The starting design was a 63-residue minibinder of helices and strands, and modelling found no settled place for it on its target, a TfoX/Sxy family protein from a Flavobacteriales bacterium. All structures and binding outcomes here were computed, and none was measured.

Target sequence: MAERLRHGARSLFEQRIAEALKAQGAKPEHKKMFGGVAFMVHGNMSVGITNKGDFMVRFDGSRHAEISKWPGAKPMTFGKGDMKGFLFVDADAVESPKALEKWVTLSLALIRTLPKKTAAKSATKKPAAKAAKGAPSKKK

Starting binder sequence: SFEELKEAIKEMMKQQYGVKSDKDIEVYKLKNGKIRVIVYKDGKPTVFIFKRSLLEMLVYFYQ

In silico complex, binder last:
Amino acid sequence: MAERLRHGARSLFEQRIAEALKAQGAKPEHKKMFGGVAFMVHGNMSVGITNKGDFMVRFDGSRHAEISKWPGAKPMTFGKGDMKGFLFVDADAVESPKALEKWVTLSLALIRTLPKKTAAKSATKKPAAKAAKGAPSKKK
Amino acid sequence: SFEELKEAIKEMMKQQYGVKSDKDIEVYKLKNGKIRVIVYKDGKPTVFIFKRSLLEMLVYFYQ
Repeated sequence: MAERLRHGARSLFEQRIAEALKAQGAKPEHKKMFGGVAFMVHGNMSVGITNKGDFMVRFDGSRHAEISKWPGAKPMTFGKGDMKGFLFVDADAVESPKALEKWVTLSLALIRTLPKKTAAKSATKKPAAKAAKGAPSKKK
Repeated sequence: SFEELKEAIKEMMKQQYGVKSDKDIEVYKLKNGKIRVIVYKDGKPTVFIFKRSLLEMLVYFYQ
């Protein structure tokens, strides 16, 4: 029972994050990596879900002390060191769409100040069509 | 590769802690698959213990 709900909740969590990003005008790309999911915006990683379902948020590190006080914020501590500009956020604290929206807005505020990584936006054509060039078209 | 990961870890920790030299950052693979990173600042060590997959994701943030 709990394992079945937990599996579906992780799928829904990924969808909710994507929808929150889109609602704010972002075009997120989902990258599965190392058992988790990274959400890319402008070629920059904004937020993520770890292989254990932890929510990770990247934001302006100069505000770390302030943002660490937000409801549901947990320090990203590994051993005795803290990572500035990153926080874990309790999944329960972002279960509300408005709470999730707040964290996503914070992260996008940083991402919009970063240089775009334009390799994914290729100036000439969509680059996705070139992925099959080296392999024979066995499936046509 | 692990060598690329190790270099990315060092760069990330230099930014996080303001350390200037690679010799101030030590990276070890542990037997349980976790990674220990030791950062020396002003002669004082701080020990980080990461699950590998999470560290790889964090490093990806710092590209």

Each round made substitutions in the incumbent, the best binder up to that point.

Taken on its own, F50V in round 1 appeared to disfavor predicted binding. It replaced an aromatic ring on the binder's third strand with a small branched side chain. Neither version docked reliably, so contacts could not explain the loss.

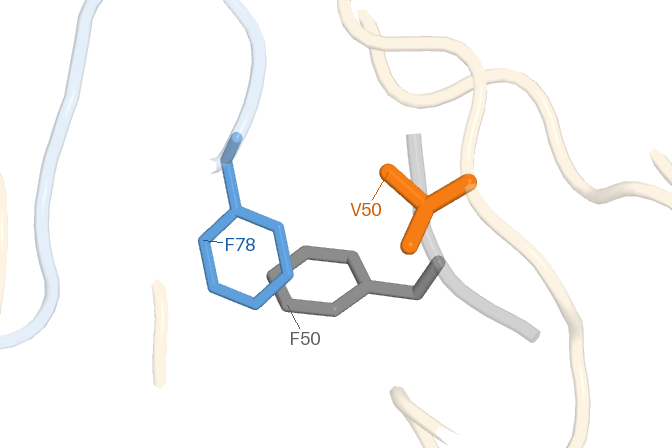
F50V near target F78, with the old side chain gray, the new one orange and target residues blue. These views use one predicted model apiece and draw its polar contacts as dashes; the text counts only contacts that most of the models share.

When E56M was made in round 2, binding was expected to be comparable, and the starting design stayed. The second helix traded a negative charge for a flexible hydrophobic chain, but the binder's placement remained uncertain.

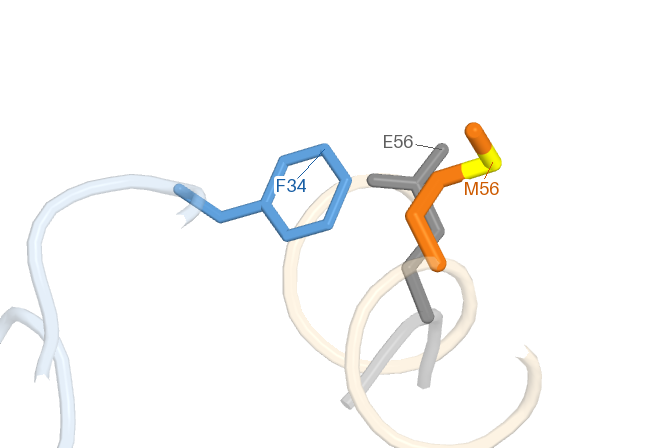
E56M near target F34.

Predicted binding after Q16N+Y60S, in round 3, was stronger, and this variant became the incumbent. The binder now had a defined pose. On its first helix, the shorter amide of N16 rested against target M83 and hydrogen-bonded to the backbone of target K84. On its second helix, S60 only grazed target M33. Either a better-placed amide or the removal of a bulky ring could have helped, since neither substitution was tested alone.

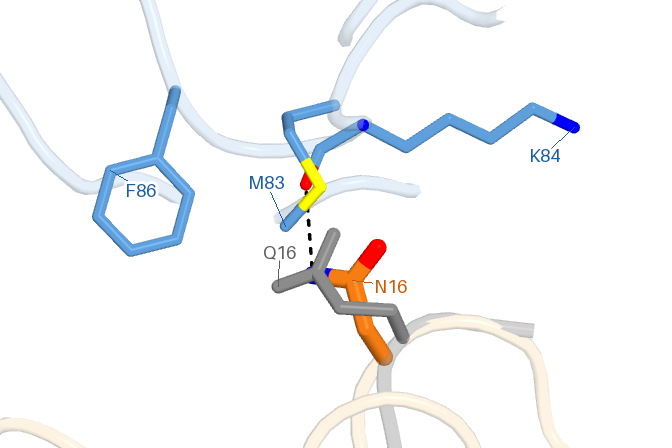
Q16N with target M83, K84 and F86, the earlier binder laid onto the variant's pose.

The M12L variant, modelled with the target in round 4, seemed a weaker binder and was dropped. M12 on the first helix had leaned against target M83, whereas leucine left the docking unresolved. Both are hydrophobic, so methionine's unbranched reach may have been what mattered.

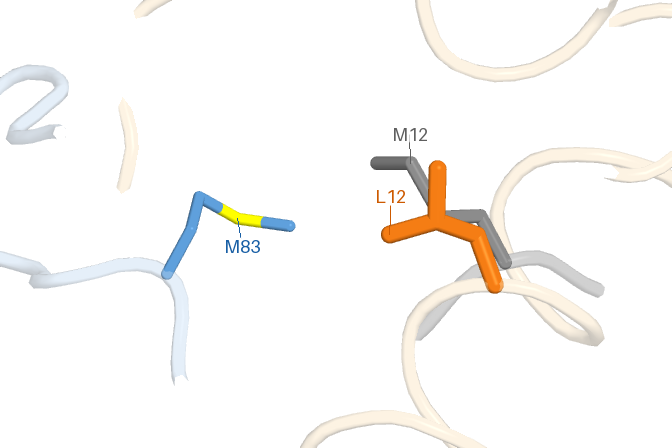
M12L beside target M83.

In round 5, the binder carrying F61Y underperformed the incumbent in predicted binding. F61 on the second helix had nestled against target A38, M45 and M56, and with tyrosine no dependable pose emerged. The added hydroxyl probably suited this nonpolar patch poorly, as a buried hydroxyl needs both room and a hydrogen-bond partner.

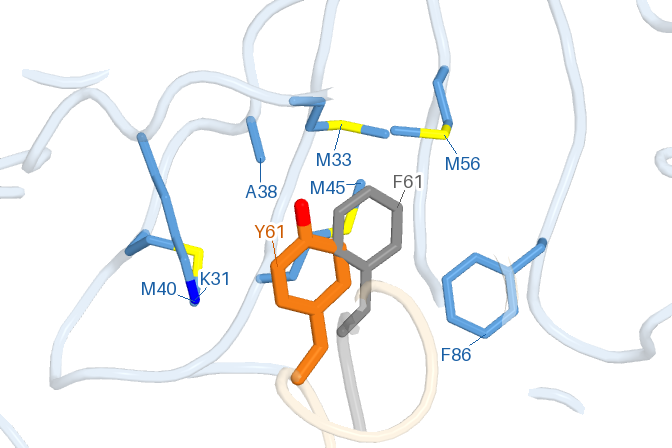
F61Y among target K31, M33, A38, M40, M45, M56 and F86.

By itself, F48V in round 6 appeared to disfavor predicted binding strongly. F48 on the third strand had lain against target loop residues F78 and G81, and the variant lost its defined placement. Glycine leaves the backbone accessible to a flat ring, and valine was probably too short to cover that surface.

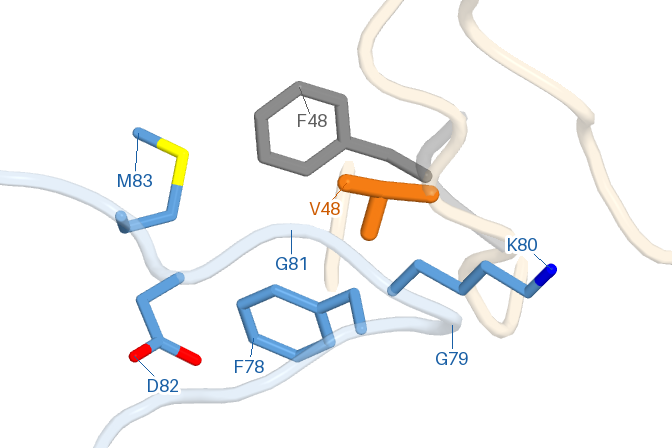
F48V laid onto the earlier design's pose, with target F78, G79, K80, G81, D82 and M83.

With M57L in round 7, binding was expected to be about the same, so the incumbent kept methionine. M57 on the second helix had touched target M33, F34 and M56, and leucine lost the contact with M56. The pose also shifted, bringing binder F48 against target D82 and binder Y62 against target R58, which may have offset the loss.

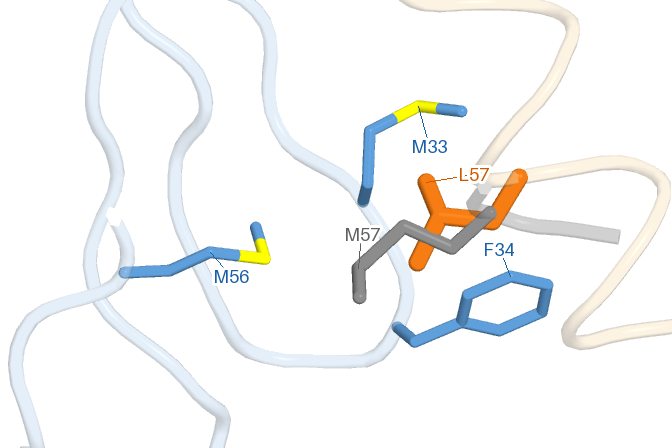
M57L with target M33, F34 and M56.

Computed binding after S60K, in round 8, was stronger, and the lysine was carried forward. Serine had only brushed target M33, and lysine made similarly faint contact with target K117. These marginal contacts did not explain the gain.

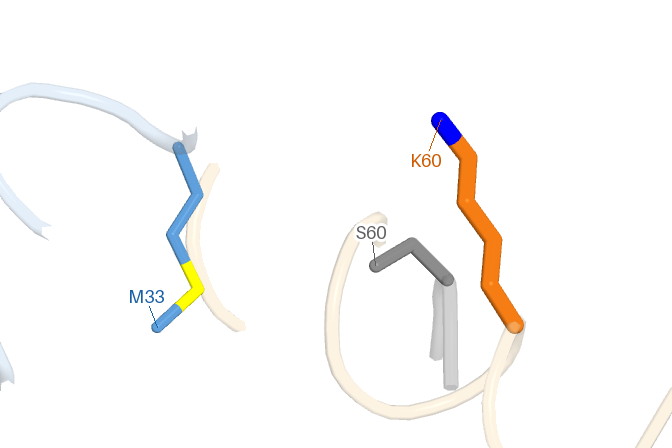
S60K near target M33.

Modelled in the complex, the F61S variant of round 9 seemed a far weaker binder. In the incumbent, F61 lay against target M45, M56 and F86 and made a backbone hydrogen bond to target R58. Serine kept that bond and touched target R58 and F86 in a shifted pose, but no longer reached the methionines. Leaving that hydrophobic surface uncovered was the likely cost.

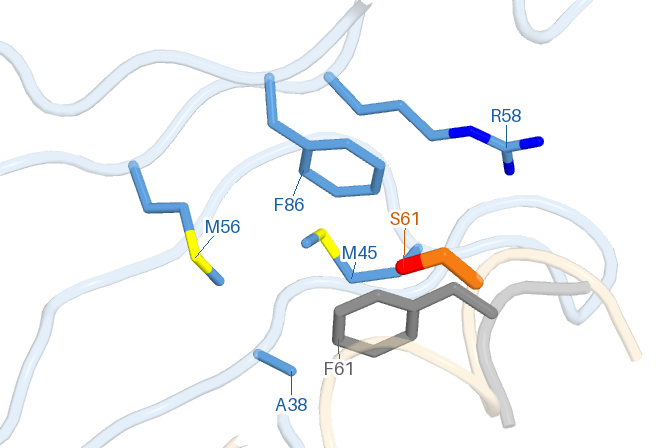
F61S among target A38, M45, M56, R58 and F86.

In round 10, the binder carrying M57L+K60I fell far short of the incumbent in predicted binding. Binder M57 had contacted target M33 while K60 skimmed target K117, and the variant could not be placed reliably. Because M57L had been neutral earlier, suspicion fell on isoleucine, which is uncharged and less favorable in helices. That earlier test had serine at position 60, however, so the combination could also have been responsible.

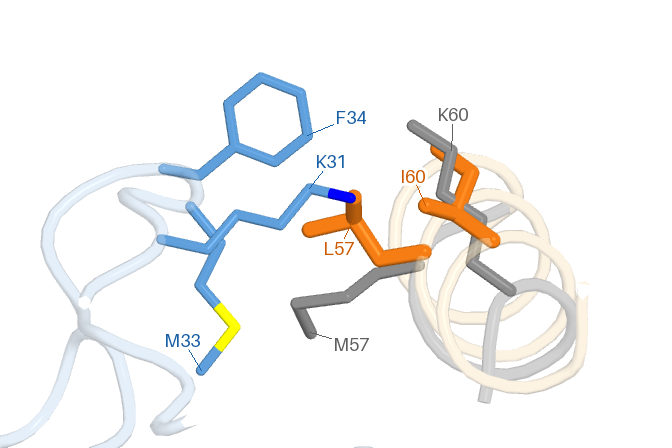
M57L+K60I laid onto the earlier design's pose, with target K31, M33 and F34.

Taken alone, Y17Q in round 11 appeared to favor predicted binding, and it joined the incumbent. Y17 on the first helix had hydrogen-bonded to the backbone of target D82 and rested on target K84. Glutamine kept only the bond, while binder M13 gained contact with target M83 and binder F48 with target D82. The slimmer side chain may have let its neighbors settle closer to this loop.

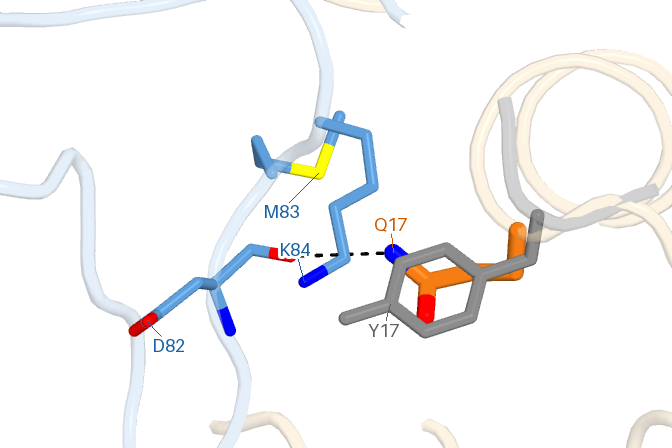
Y17Q with target D82, M83 and K84.

When M13L+N16Y was made in round 12, binding was expected to be far poorer. Both binder residues had touched target M83, and N16 had also lain against target K84 and hydrogen-bonded to its backbone. The variant had no clear docking arrangement. Tyrosine may have been too large to replace the amide, although branching at position 13 could have contributed.

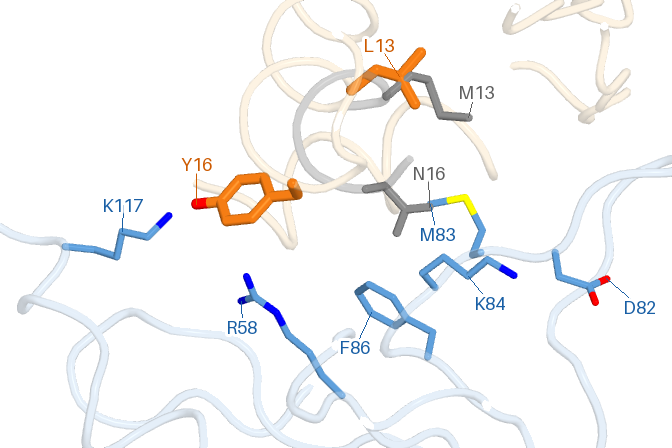
M13L+N16Y laid onto the earlier design's pose, with target R58, D82, M83, K84, F86 and K117.

Predicted binding after F48R, in round 13, was far weaker. The ring had covered target G81 and D82, and arginine gave no trustworthy pose, despite a charge that might have complemented D82. Together with the valine result, this suggested that the loop preferred a broad, nonpolar face.

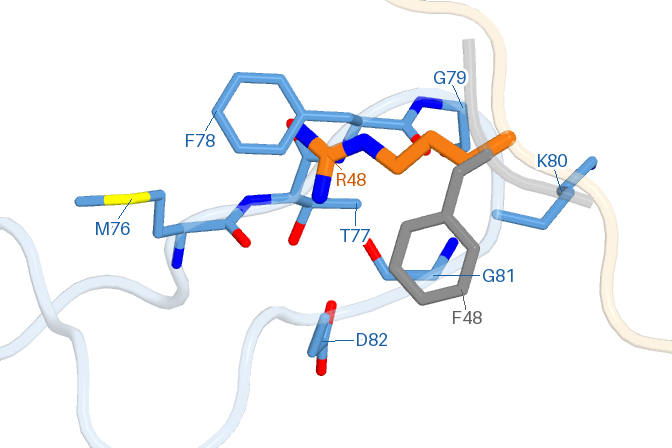
F48R laid onto the earlier design's pose, with target M76, T77, F78, G79, K80, G81 and D82.

The N16Q+L58K variant, modelled in round 14, seemed a much weaker binder. Binder N16 had engaged target M83 and K84, and L58 on the second helix had pressed against target F78. With both replaced, the placement became uncertain. A longer amide could have disturbed the backbone hydrogen bond, and lysine could have buried a charge against a nonpolar surface, but the two effects were not separated.

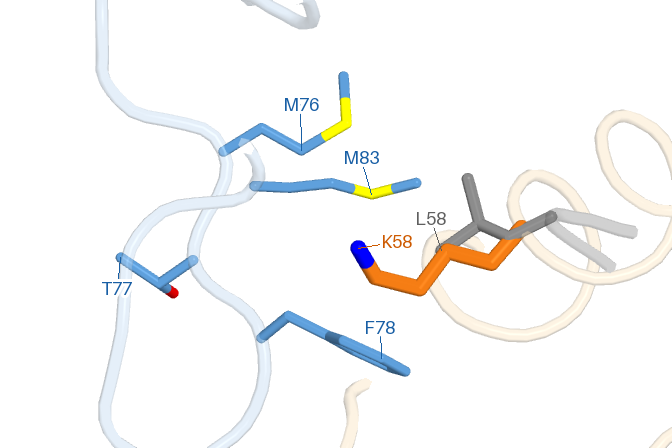
L58K with target M76, T77, F78 and M83.

In round 15, the binder carrying E56L outperformed the incumbent in predicted binding and replaced it. Glutamate had made no lasting target contact, whereas leucine lay against target F34. Binder L58 also gained target F86, while binder F61 lost target M56. Added hydrophobic contact plausibly helped. Methionine at this position had made no clear difference, but it was tried before the binder had a defined pose.

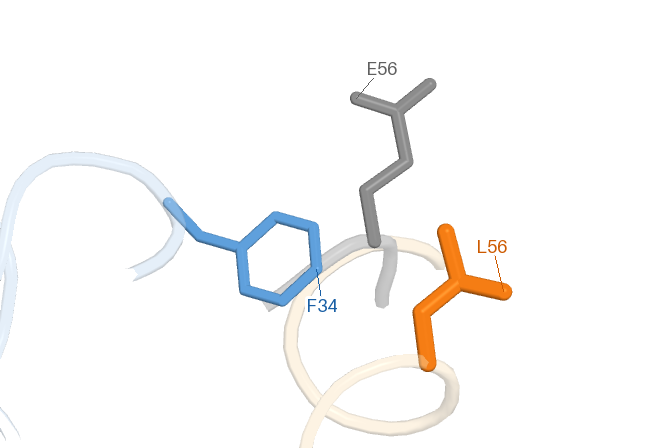
E56L beside target F34.

Tried again on this incumbent in round 16, F61S appeared to disfavor predicted binding and was not kept. F61 had contacted target M33, A38 and M45, with a backbone hydrogen bond to target K117. In a shifted pose, S61 made its backbone bond to target R58 and touched target R58 and F86. Binder F48 gained target M83, which apparently did not compensate for the missing ring.

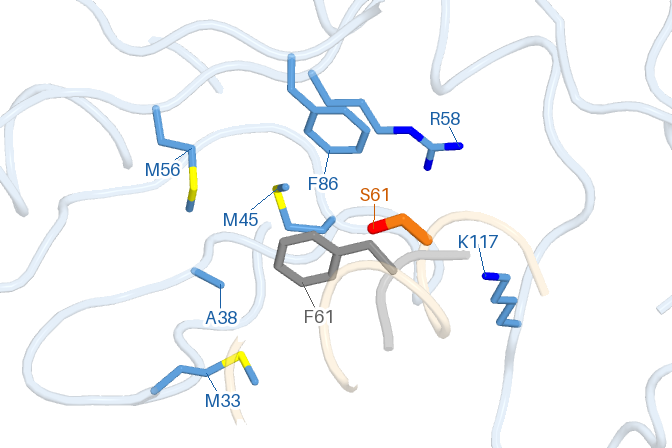
F61S among target M33, A38, M45, M56, R58, F86 and K117.

The best design overall came from round 15 and carried Q16N+Y17Q+E56L+Y60K relative to the start. It was predicted to bind far better than the starting design, through a confidently modelled interface.

Final binder sequence: SFEELKEAIKEMMKQNQGVKSDKDIEVYKLKNGKIRVIVYKDGKPTVFIFKRSLLLMLVKFYQ

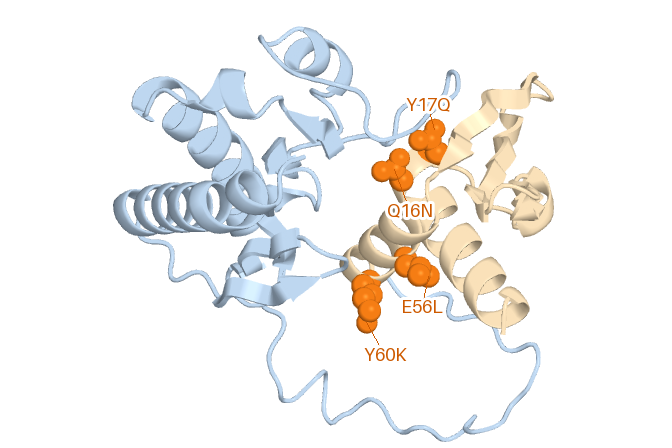
The whole final complex, with the target pale blue, the binder pale orange and the side chains that differ from the start as orange spheres.

The predictions favored a binder that held the target's M76–K84 loop with both a strand and a helix. On the third strand, binder V47 and I49 made backbone hydrogen bonds with the loop, while F48 and F50 laid rings against it. On the first helix, the preference was for flexible methionines at 12 and 13 against target M83, and for amides at 16 and 17 that bonded to the loop's backbone. Positions 13 and 16, however, were only tested in paired substitutions.

On the second helix, the predictions favored hydrophobic coverage. Binder L56 and M57 met target F34, binder L54, L58 and Y62 covered the surface around target M76, M83, F86 and F88, and binder F61 sat against target M33, A38 and M45. Lysine was preferred at binder position 60, for reasons the contacts left unclear. The changes most clearly disfavored were a small or charged replacement for binder F48, a small or hydroxyl-bearing replacement for F61, and leucine at 12. Paired substitutions also cautioned against a larger side chain at 16, a charge at 58 and isoleucine at 60.